# Two Helices Against a Tryptophan-Rich Groove: A Worked Example

The most distinctive residue of this site is a tryptophan on a loop, broad, flat and largely greasy, with polar neighbours on the same loop. Around it lie helices that offer more aromatic rings and a good deal of negative charge. A binder must satisfy both characters at once.

The target is a DUF6869 domain-containing protein from the PVC group of bacteria. The binder is a small protein of 68 residues that meets it with two helices, called here helix 1 and helix 2. Everything below, structures and outcomes alike, was computed by a structure prediction model; no assay measured any of it.

Target sequence: MENANQIKKVSTLVDAWFAGEHTMFDSCTEEPEIAWQAILEISQRDLTDEQRALLAGGPLETLLSWHGGSFIDRVVDEAKRSPRFRHLLGGVWRQDMPEEIWERIIKLRKDVW

Starting binder sequence: MSRRQKEREIRRLREALAELYEEYGDLEEELEGSPNDPRIRRRLFVVSIKIDQATYRIEELEEELEAQ

Predicted structure:
């Protein structure tokens, strides 16, 4: 029941993002576990360059800005496992991230784009 | 959403828009020094989309308040 509800929330959020809806920012700040799963799902899709830029500079950057301490280890693990995800980090800007979070991101990324 | 929740969200979105417009202006200034820098142009694109999304959401909420 609860797992099925979370799967539905993630699927709904992914669909909304591809449709250009504005719910991802609220999810990144208020429901970061759901947003993380959505980001992972979206990152594995065939993305245009524009969609990839938006994923990096929108949801992923927002999640790290608001919840970096809770997610940075998972971001590192995913980037080491997935070259596509590591490449995605090249589109993340520091914004207001604490230095310790940002330092871990720049050590991990290879191509800044 | 209640009327008060919608009004609060509009205020939050307007504050976010102000920050996005400031970032956009800063990026335009950087671009003047490096007119063909693809990284700056790509970031301008991302920020412009965030501005459009926030603007659309505000308009949507305002229409909902008028319908009440």
């Amino acid at each position: 029941m609860e797992n099925a509800n979370q799967i539905k929330k993630v699927s709904t959020l992914v669909d909304a993002w591809f449709a250009g809806e504005h719910t991802m920012f609220d999810s990144c700040t208020e429901e970061p576990e759901i947003a993380w799963q959505a980001i992972l799902e979206i990152s594995q899709r065939d993305l245009t360059d524009e969609q990839r830029a938006l994923l990096a500079g929108g949801p992923l950057e927002t999640l790290l800005s608001w919840h970096g301490g809770s997610f940075i280890d998972r971001v590192v693990d995913e980037a080491k496992r997935s070259p596509r995800f590591r490449h995605l980090l090249g589109g993340v800007w520091r914004q207001d991230m604490p230095e310790e979070i940002w330092e871990r991101i720049i050590k991990l990324r290879k191509d800044v784009w | 959403m209640s009327r008060r929740q919608k009004e609060r969200e509009i205020r939050r979105l307007r504050e976010a828009l102000a920050e996005l417009y400031e970032e956009y202006g800063d990026l335009e200034e950087e671009l003047e020094g490096s007119p063909n820098d693809p990284r700056i142009r790509r970031r301008l694109f991302v920020v412009s989309i965030k501005i459009d999304q926030a603007t659309y959401r505000i308009e949507e909420l305002e229409e909902e308040l008028e319908a009440q």

The loop tryptophan is the target's W93, with Q95 and D96 close by and W113 near the chain's end. The helices supply F25, W66, A53 and L54, along with the acids D26, E30, E50 and E61. In the starting model, the binder's L27 and R43 lay against W93, its V46 sat over A53, L54 and G57, and its R12 paired with D26. Each step below was made on the best design so far.

## The helix 2 centre and the W93 loop

The first step made the mutation V46H, in the middle of helix 2, and predicted affinity stayed about level, so the starting design was kept. V46 had rested on the target's A53, L54 and G57, a small nonpolar patch. H46 instead touched W113 and hydrogen-bonded to its backbone. The whole binder also settled into a different pose, so this was not a clean exchange of one side chain for another. One plausible reading is that the new polar and aromatic contacts made up for the lost nonpolar ones.

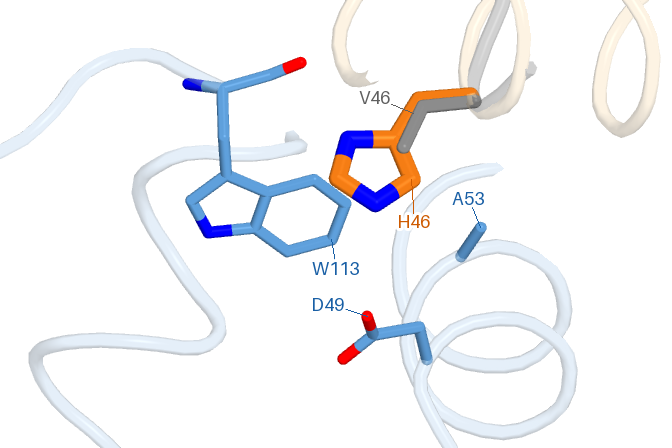
V46H on the binder, with the old side chain in gray, the new one in orange and the target's D49, A53 and W113 in blue. In every panel, a dashed line is a polar contact in that particular model; the text goes by what most predictions agree on, which may be fewer bonds.

Next came L27E on helix 1, and the predicted effect was strongly negative; the mutation was dropped. L27 had lain against the target's W93, and E27 still touched the same ring. What changed was the character of the contact: a charged group probably suits a greasy indole surface less well than leucine does. Elsewhere, the binder's E9 now came near the target's E30, a pairing of like charges, while R39 moved out of the neighbourhood of the target's R109.

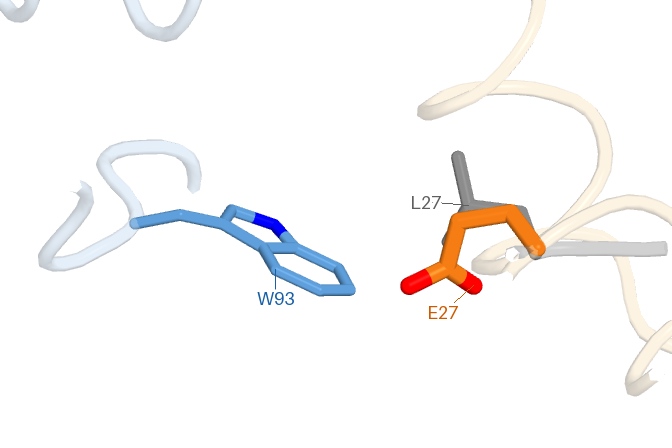
L27E on the binder, beside the target's W93.

The third step stayed on helix 1 with E23L. The design was predicted to bind far more weakly, and the best design so far was again unchanged. E23 had made only a slight contact with the target's Q95. With L23, the model no longer settled on a binding pose it could trust, so there are no new contacts to interpret. The loss of so faint a contact does not by itself explain so large a fall.

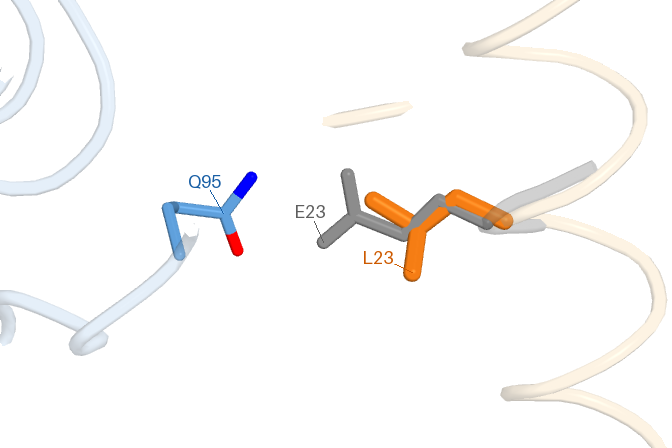
E23L on the binder, laid onto the earlier design's pose, with the target's Q95.

## The H22 and F25 end of the groove

Q53A, further along helix 2, came next, and predicted affinity rose. The mutation was carried forward. Q53 had reached the target's H22; the much smaller A53 lay against F25 instead. A small nonpolar side chain may suit the aromatic ring better than a polar amide. The neighbours shifted too: the binder's I49 gained contact with H22 and K50 with F25, while F45 lost L54. E9 again lay near the target's E30, an unfavourable pairing left for the time being.

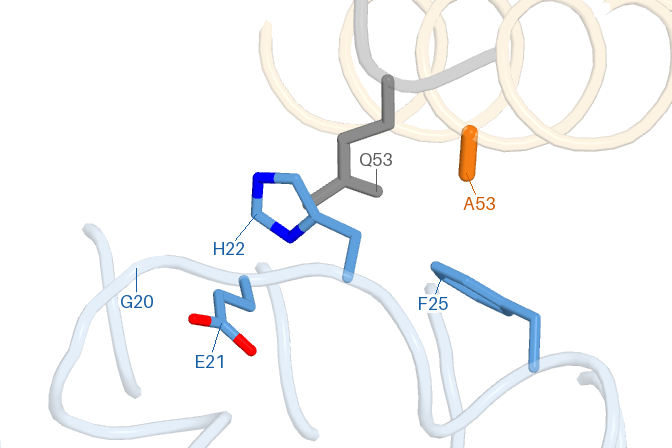
Q53A on the binder, with the target's G20, E21, H22 and F25.

## Arginines of helix 2 and the facing side of helix 1

The following step combined three mutations on helix 2, R39M, R43I and R57V. Together they were predicted to weaken binding greatly, and none was kept. Before the change, R39 touched the target's W93, V112 and W113, though it also sat near the like-charged R109. R43 combined a salt bridge to E61 with contact to W93 and a hydrogen bond to Q95, and R57 formed a salt bridge with D26. Afterwards the model gave no trustworthy pose. Removing three positive charges from a binder facing an acidic surface is a likely cause, but the step cannot say which arginine mattered most.

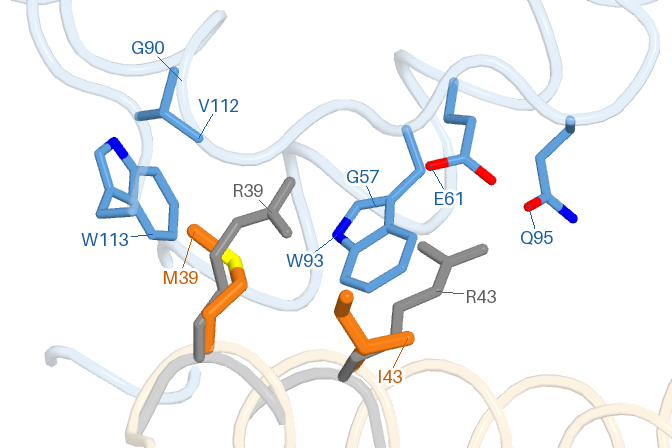
R39M and R43I on the binder, laid onto the earlier design's pose, with the target's G57, E61, G90, W93, Q95, V112 and W113.

On helix 1, L20Y was then tried, and the design was predicted to bind more tightly, becoming the best design so far. L20 had made no lasting contact with the target. Y20 reached T62, W66 and Q95, though only lightly. Its larger aromatic side chain, with a polar hydroxyl, plausibly suits a mixed patch of this kind. Other contacts moved as well: M1 met the target's E30, E9 hydrogen-bonded to T29, and I49 touched F25. R39 lost V112 but also left the vicinity of R109.

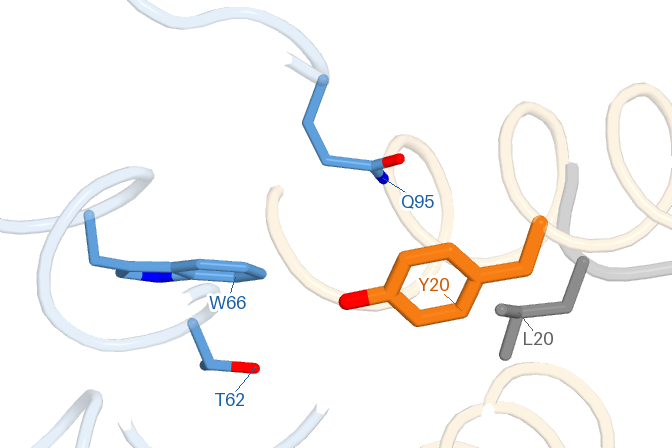
L20Y on the binder, with the target's T62, W66 and Q95.

Another combined step made E9L and E23S on helix 1 and P38G at the start of helix 2. The predicted effect was positive, and all three mutations were carried forward. E9 had hydrogen-bonded to the target's T29 while sitting near the like-charged E30; L9 gave up that bond and lay against E30 and W66. S23 kept a faint touch on Q95 but lost the one E23 had made to W93. Residue 38 had no lasting target contact before or after.

Around F25 the packing became fuller, with the binder's L13, Y20 and A54 all touching it. In exchange, M1 lost E30, F45 lost E50 and V46 lost A53. Relief of the repulsion between E9 and E30 may have helped, but the three mutations were never separated, so none can be given the credit.

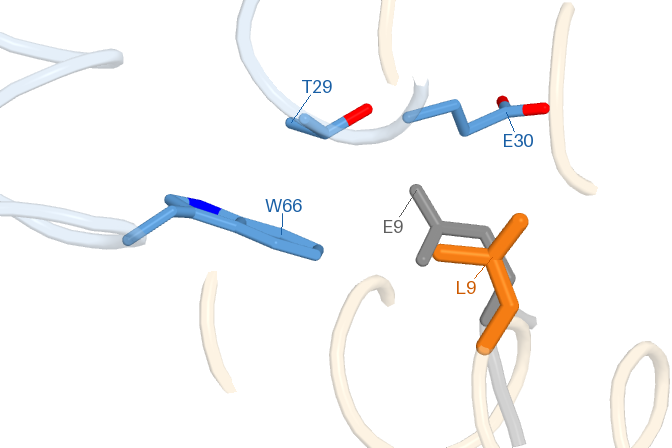
E9L on the binder, with the target's T29, E30 and W66.

## The A53 shelf and the W66 corner

R42K, on helix 2, left predicted affinity essentially where it was, and R42 stayed. Both side chains lay against the target's A53. Lysine keeps the positive charge and much of the length of arginine, which fits the small difference. The variant also showed some extra contacts, with the binder's E19 hydrogen-bonding to the backbone of D96, F45 touching E50 and V46 touching A53, yet these brought no clear predicted gain.

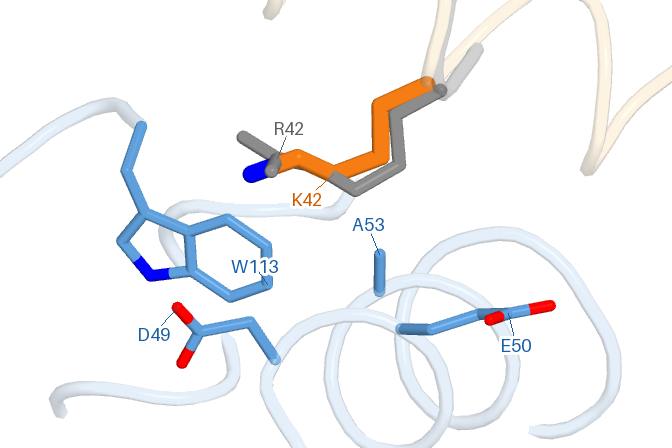
R42K on the binder, with the target's D49, E50, A53 and W113.

The same position was then given an uncharged side chain, R42M. Again there was no real predicted change, and the best design so far stood. M42 kept the contact with A53 and added one with E50. Since arginine, lysine and methionine all came out about equal, a positive charge does not seem essential here; a long side chain covering A53 may be enough.

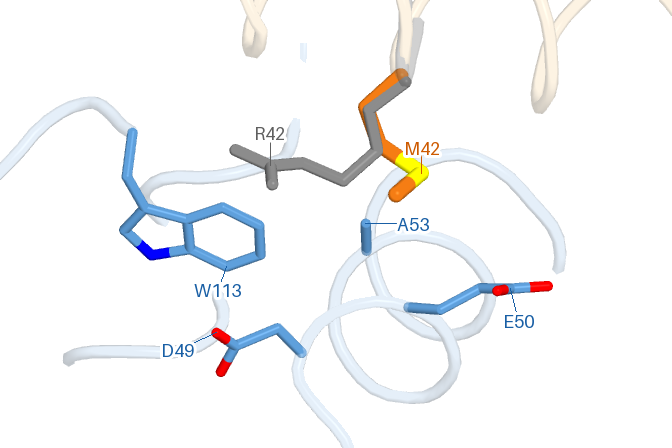
R42M on the binder, with the target's D49, E50, A53 and W113.

Back on helix 1, L9I exchanged one branched nonpolar side chain for another, and the prediction hardly moved. The mutation was not adopted. L9 had touched both E30 and W66, whereas I9 kept only E30. Y20 gained Q95, F45 gained E50, and R57 formed a salt bridge with the target's D26. These additions may have offset the lost contact with W66.

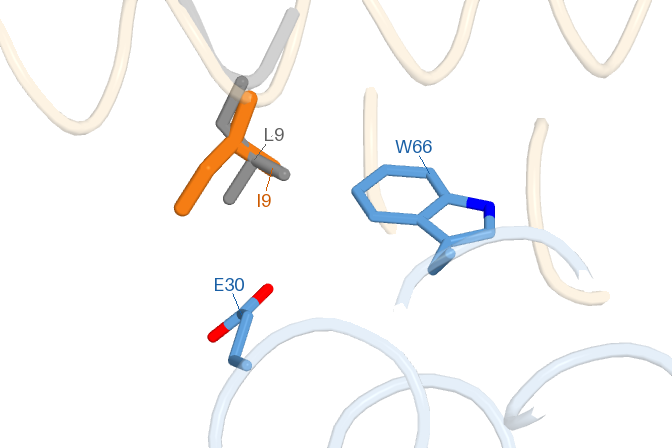
L9I on the binder, with the target's E30 and W66.

Three mutations were next made together: Y21Q on helix 1, with R42M and I49L on helix 2. Predicted affinity was again about equal, and the best design so far was retained. Residue 21 had no lasting target contact in either form. M42 once more touched E50 and A53, while L49 met L54 more lightly than I49 had. A16 gained W66 and Y56 gained H22, but K50 lost G58 and A53 lost H22. With gains and losses on both sides, the level result cannot be traced to any single mutation.

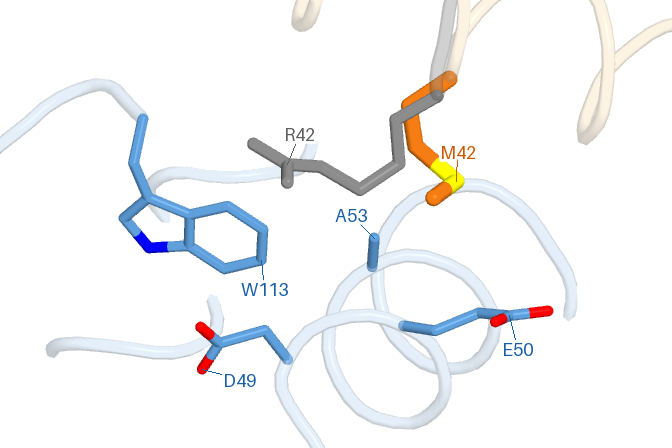
R42M from the combined step on the binder, with the target's D49, E50, A53 and W113.

## Polar and charged partners along both helices

At K50 on helix 2, the mutation K50L brought no appreciable predicted change, so lysine was kept. K50 had been busy: it hydrogen-bonded to the backbone of G57, touched G58 and formed a salt bridge with the target's E61. L50 gave up all of these for contact with F25. R42 gained W113 and F45 gained E50, while A53 lost H22. Nonpolar contact with the aromatic ring may have compensated for the lost polar links.

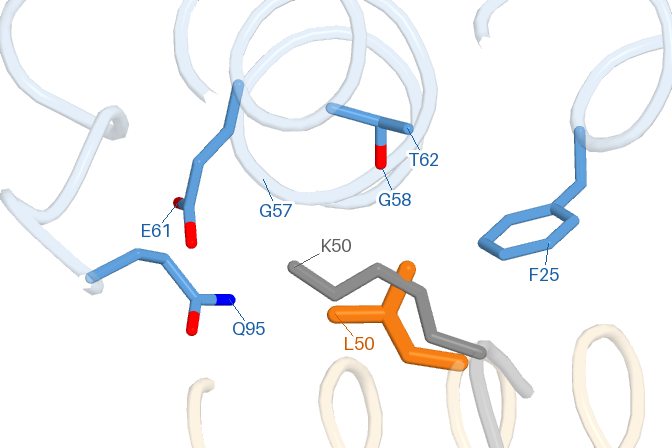
K50L on the binder, with the target's F25, G57, G58, E61, T62 and Q95.

R12K, on helix 1, was also predicted to bind about as well as its parent, and R12 remained. R12 lay against W66 and formed a salt bridge with the target's D96. K12 kept the tryptophan but not the salt bridge. Contact with W66 may therefore carry much of this position's value, with the link to D96 adding little.

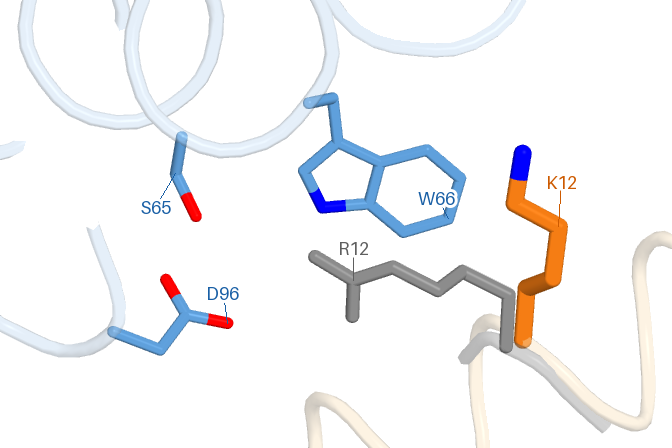
R12K on the binder, with the target's S65, W66 and D96.

R57K, near the far end of helix 2, behaved differently: predicted affinity fell, and the mutation was rejected. R57 had touched the target's D26 and formed a salt bridge with E30. K57 still touched D26 but no longer paired with E30. Both side chains are positive, so charge alone does not account for the fall; the lost salt bridge is the likelier reason. Nearby, I49 gained H22 as A53 lost it.

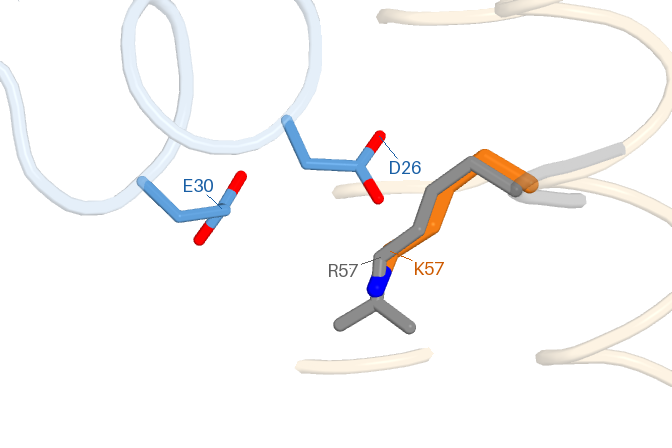
R57K on the binder, with the target's D26 and E30.

A second mutation at residue 50, K50Q, gave a prediction level with the best design so far, which was left unchanged. Q50 kept contact with G58 and hydrogen-bonded to T62, replacing lysine's links to G57 and E61. Y20 moved from F25 to Q95, F45 gained E50 and V46 gained A53. Lysine, leucine and glutamine thus came out alike, each with a different set of partners, which suggests a forgiving position.

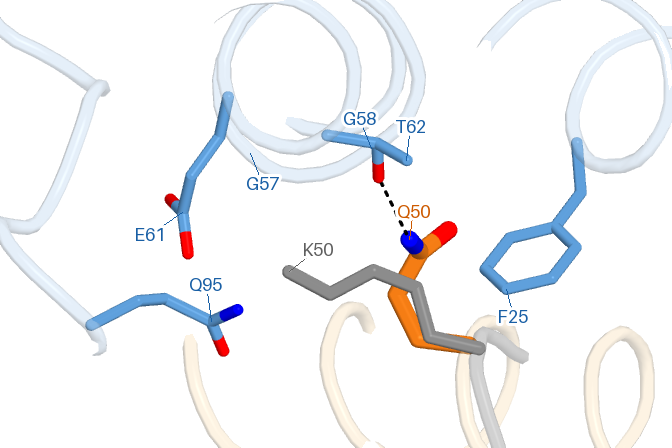
K50Q on the binder, with the target's F25, G57, G58, E61, T62 and Q95.

With Y56F on helix 2, the predicted outcome was once more about even, and Y56 was kept. The tyrosine had only grazed the target's H22, and F56 made no lasting contact at all. Losing so slight a touch would be expected to cost little. F45 gained contact with E50.

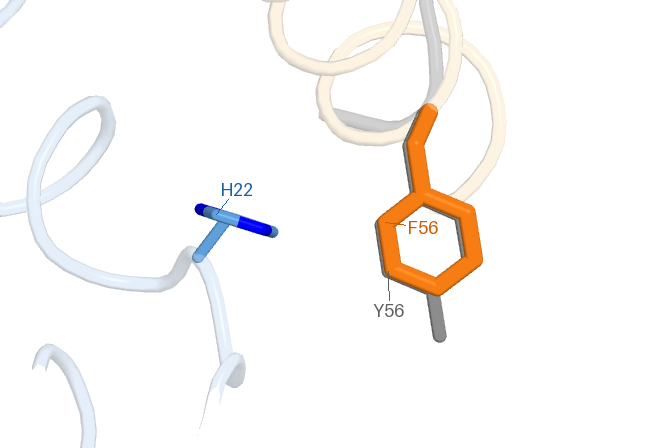
Y56F on the binder, with the target's H22.

The last step, Y56R, put a positive charge at the same place, and predicted affinity neither rose nor fell noticeably. The mutation was not taken up. R56 formed a salt bridge with the target's D26, a sensible pairing of opposite charges. I49 gained H22, but K50 lost G58 and A53 lost H22, which may have cancelled the benefit.

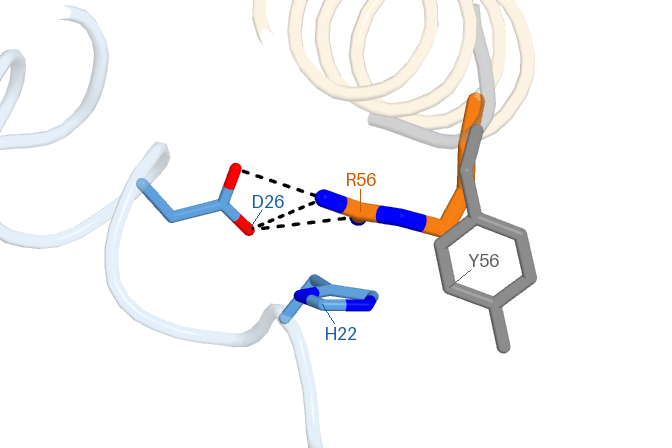
Y56R on the binder, with the target's H22 and D26.

## The assembled interface

The overall best was therefore the design that had gathered Q53A, L20Y, E9L, E23S and P38G. It was predicted to bind far more tightly than the starting design, and its modelled interface was a confident one.

Final binder sequence: MSRRQKERLIRRLREALAEYYESYGDLEEELEGSPNDGRIRRRLFVVSIKIDAATYRIEELEEELEAQ

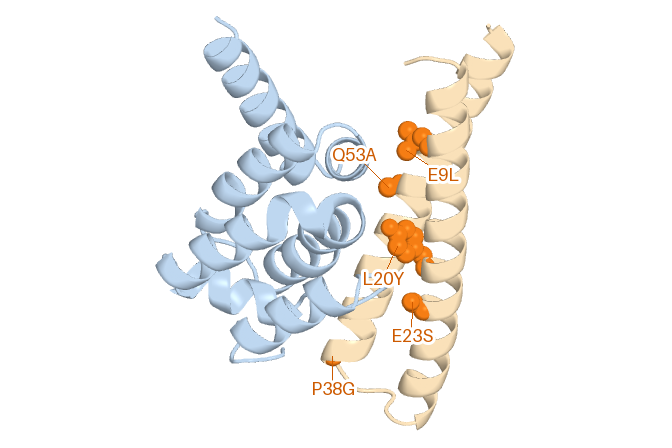
The whole final complex, with the target in pale blue, the binder in pale orange and the side chains that differ from the start as orange spheres.

## What this target wants from a binder

The predictions favor a nonpolar residue at binder position 27, against the target's W93. Leucine served there, and glutamate was strongly disfavored even though it still touched the ring. Around F25 and H22, they favor small or aromatic side chains that pack closely: A53 improved on glutamine, and in the final model A54, L13 and Y20 also met F25. Tyrosine at position 20 was better than leucine.

The acidic surface calls for well-placed positive charge. Arginine at position 57, which reaches D26 and E30, was preferred to lysine, so like-for-like charge is not always enough. R43 pairs with E61 and lies against W93, and R39 meets W113. Both look worth keeping, although they were only replaced together with R57, so their separate worth is untested. At position 9, leucine or isoleucine avoids placing a negative charge beside E30, but the gain seen with leucine arrived along with two other mutations.

Other positions are more forgiving. Position 42 accepted arginine, lysine or methionine over A53; position 50 accepted lysine, leucine or glutamine; position 12 accepted arginine or lysine against W66; and position 56 accepted tyrosine, phenylalanine or arginine. Position 46 tolerated histidine, but only with a changed pose.

The predictions advise against acid facing W93, leucine at position 23, and stripping several arginines from helix 2 at once. Serine at position 23 was acceptable within a successful combination, though its own effect is unknown. One weakness remains in the final model: the binder's E60 sits near the target's D26, two like charges, and no step tested a replacement there.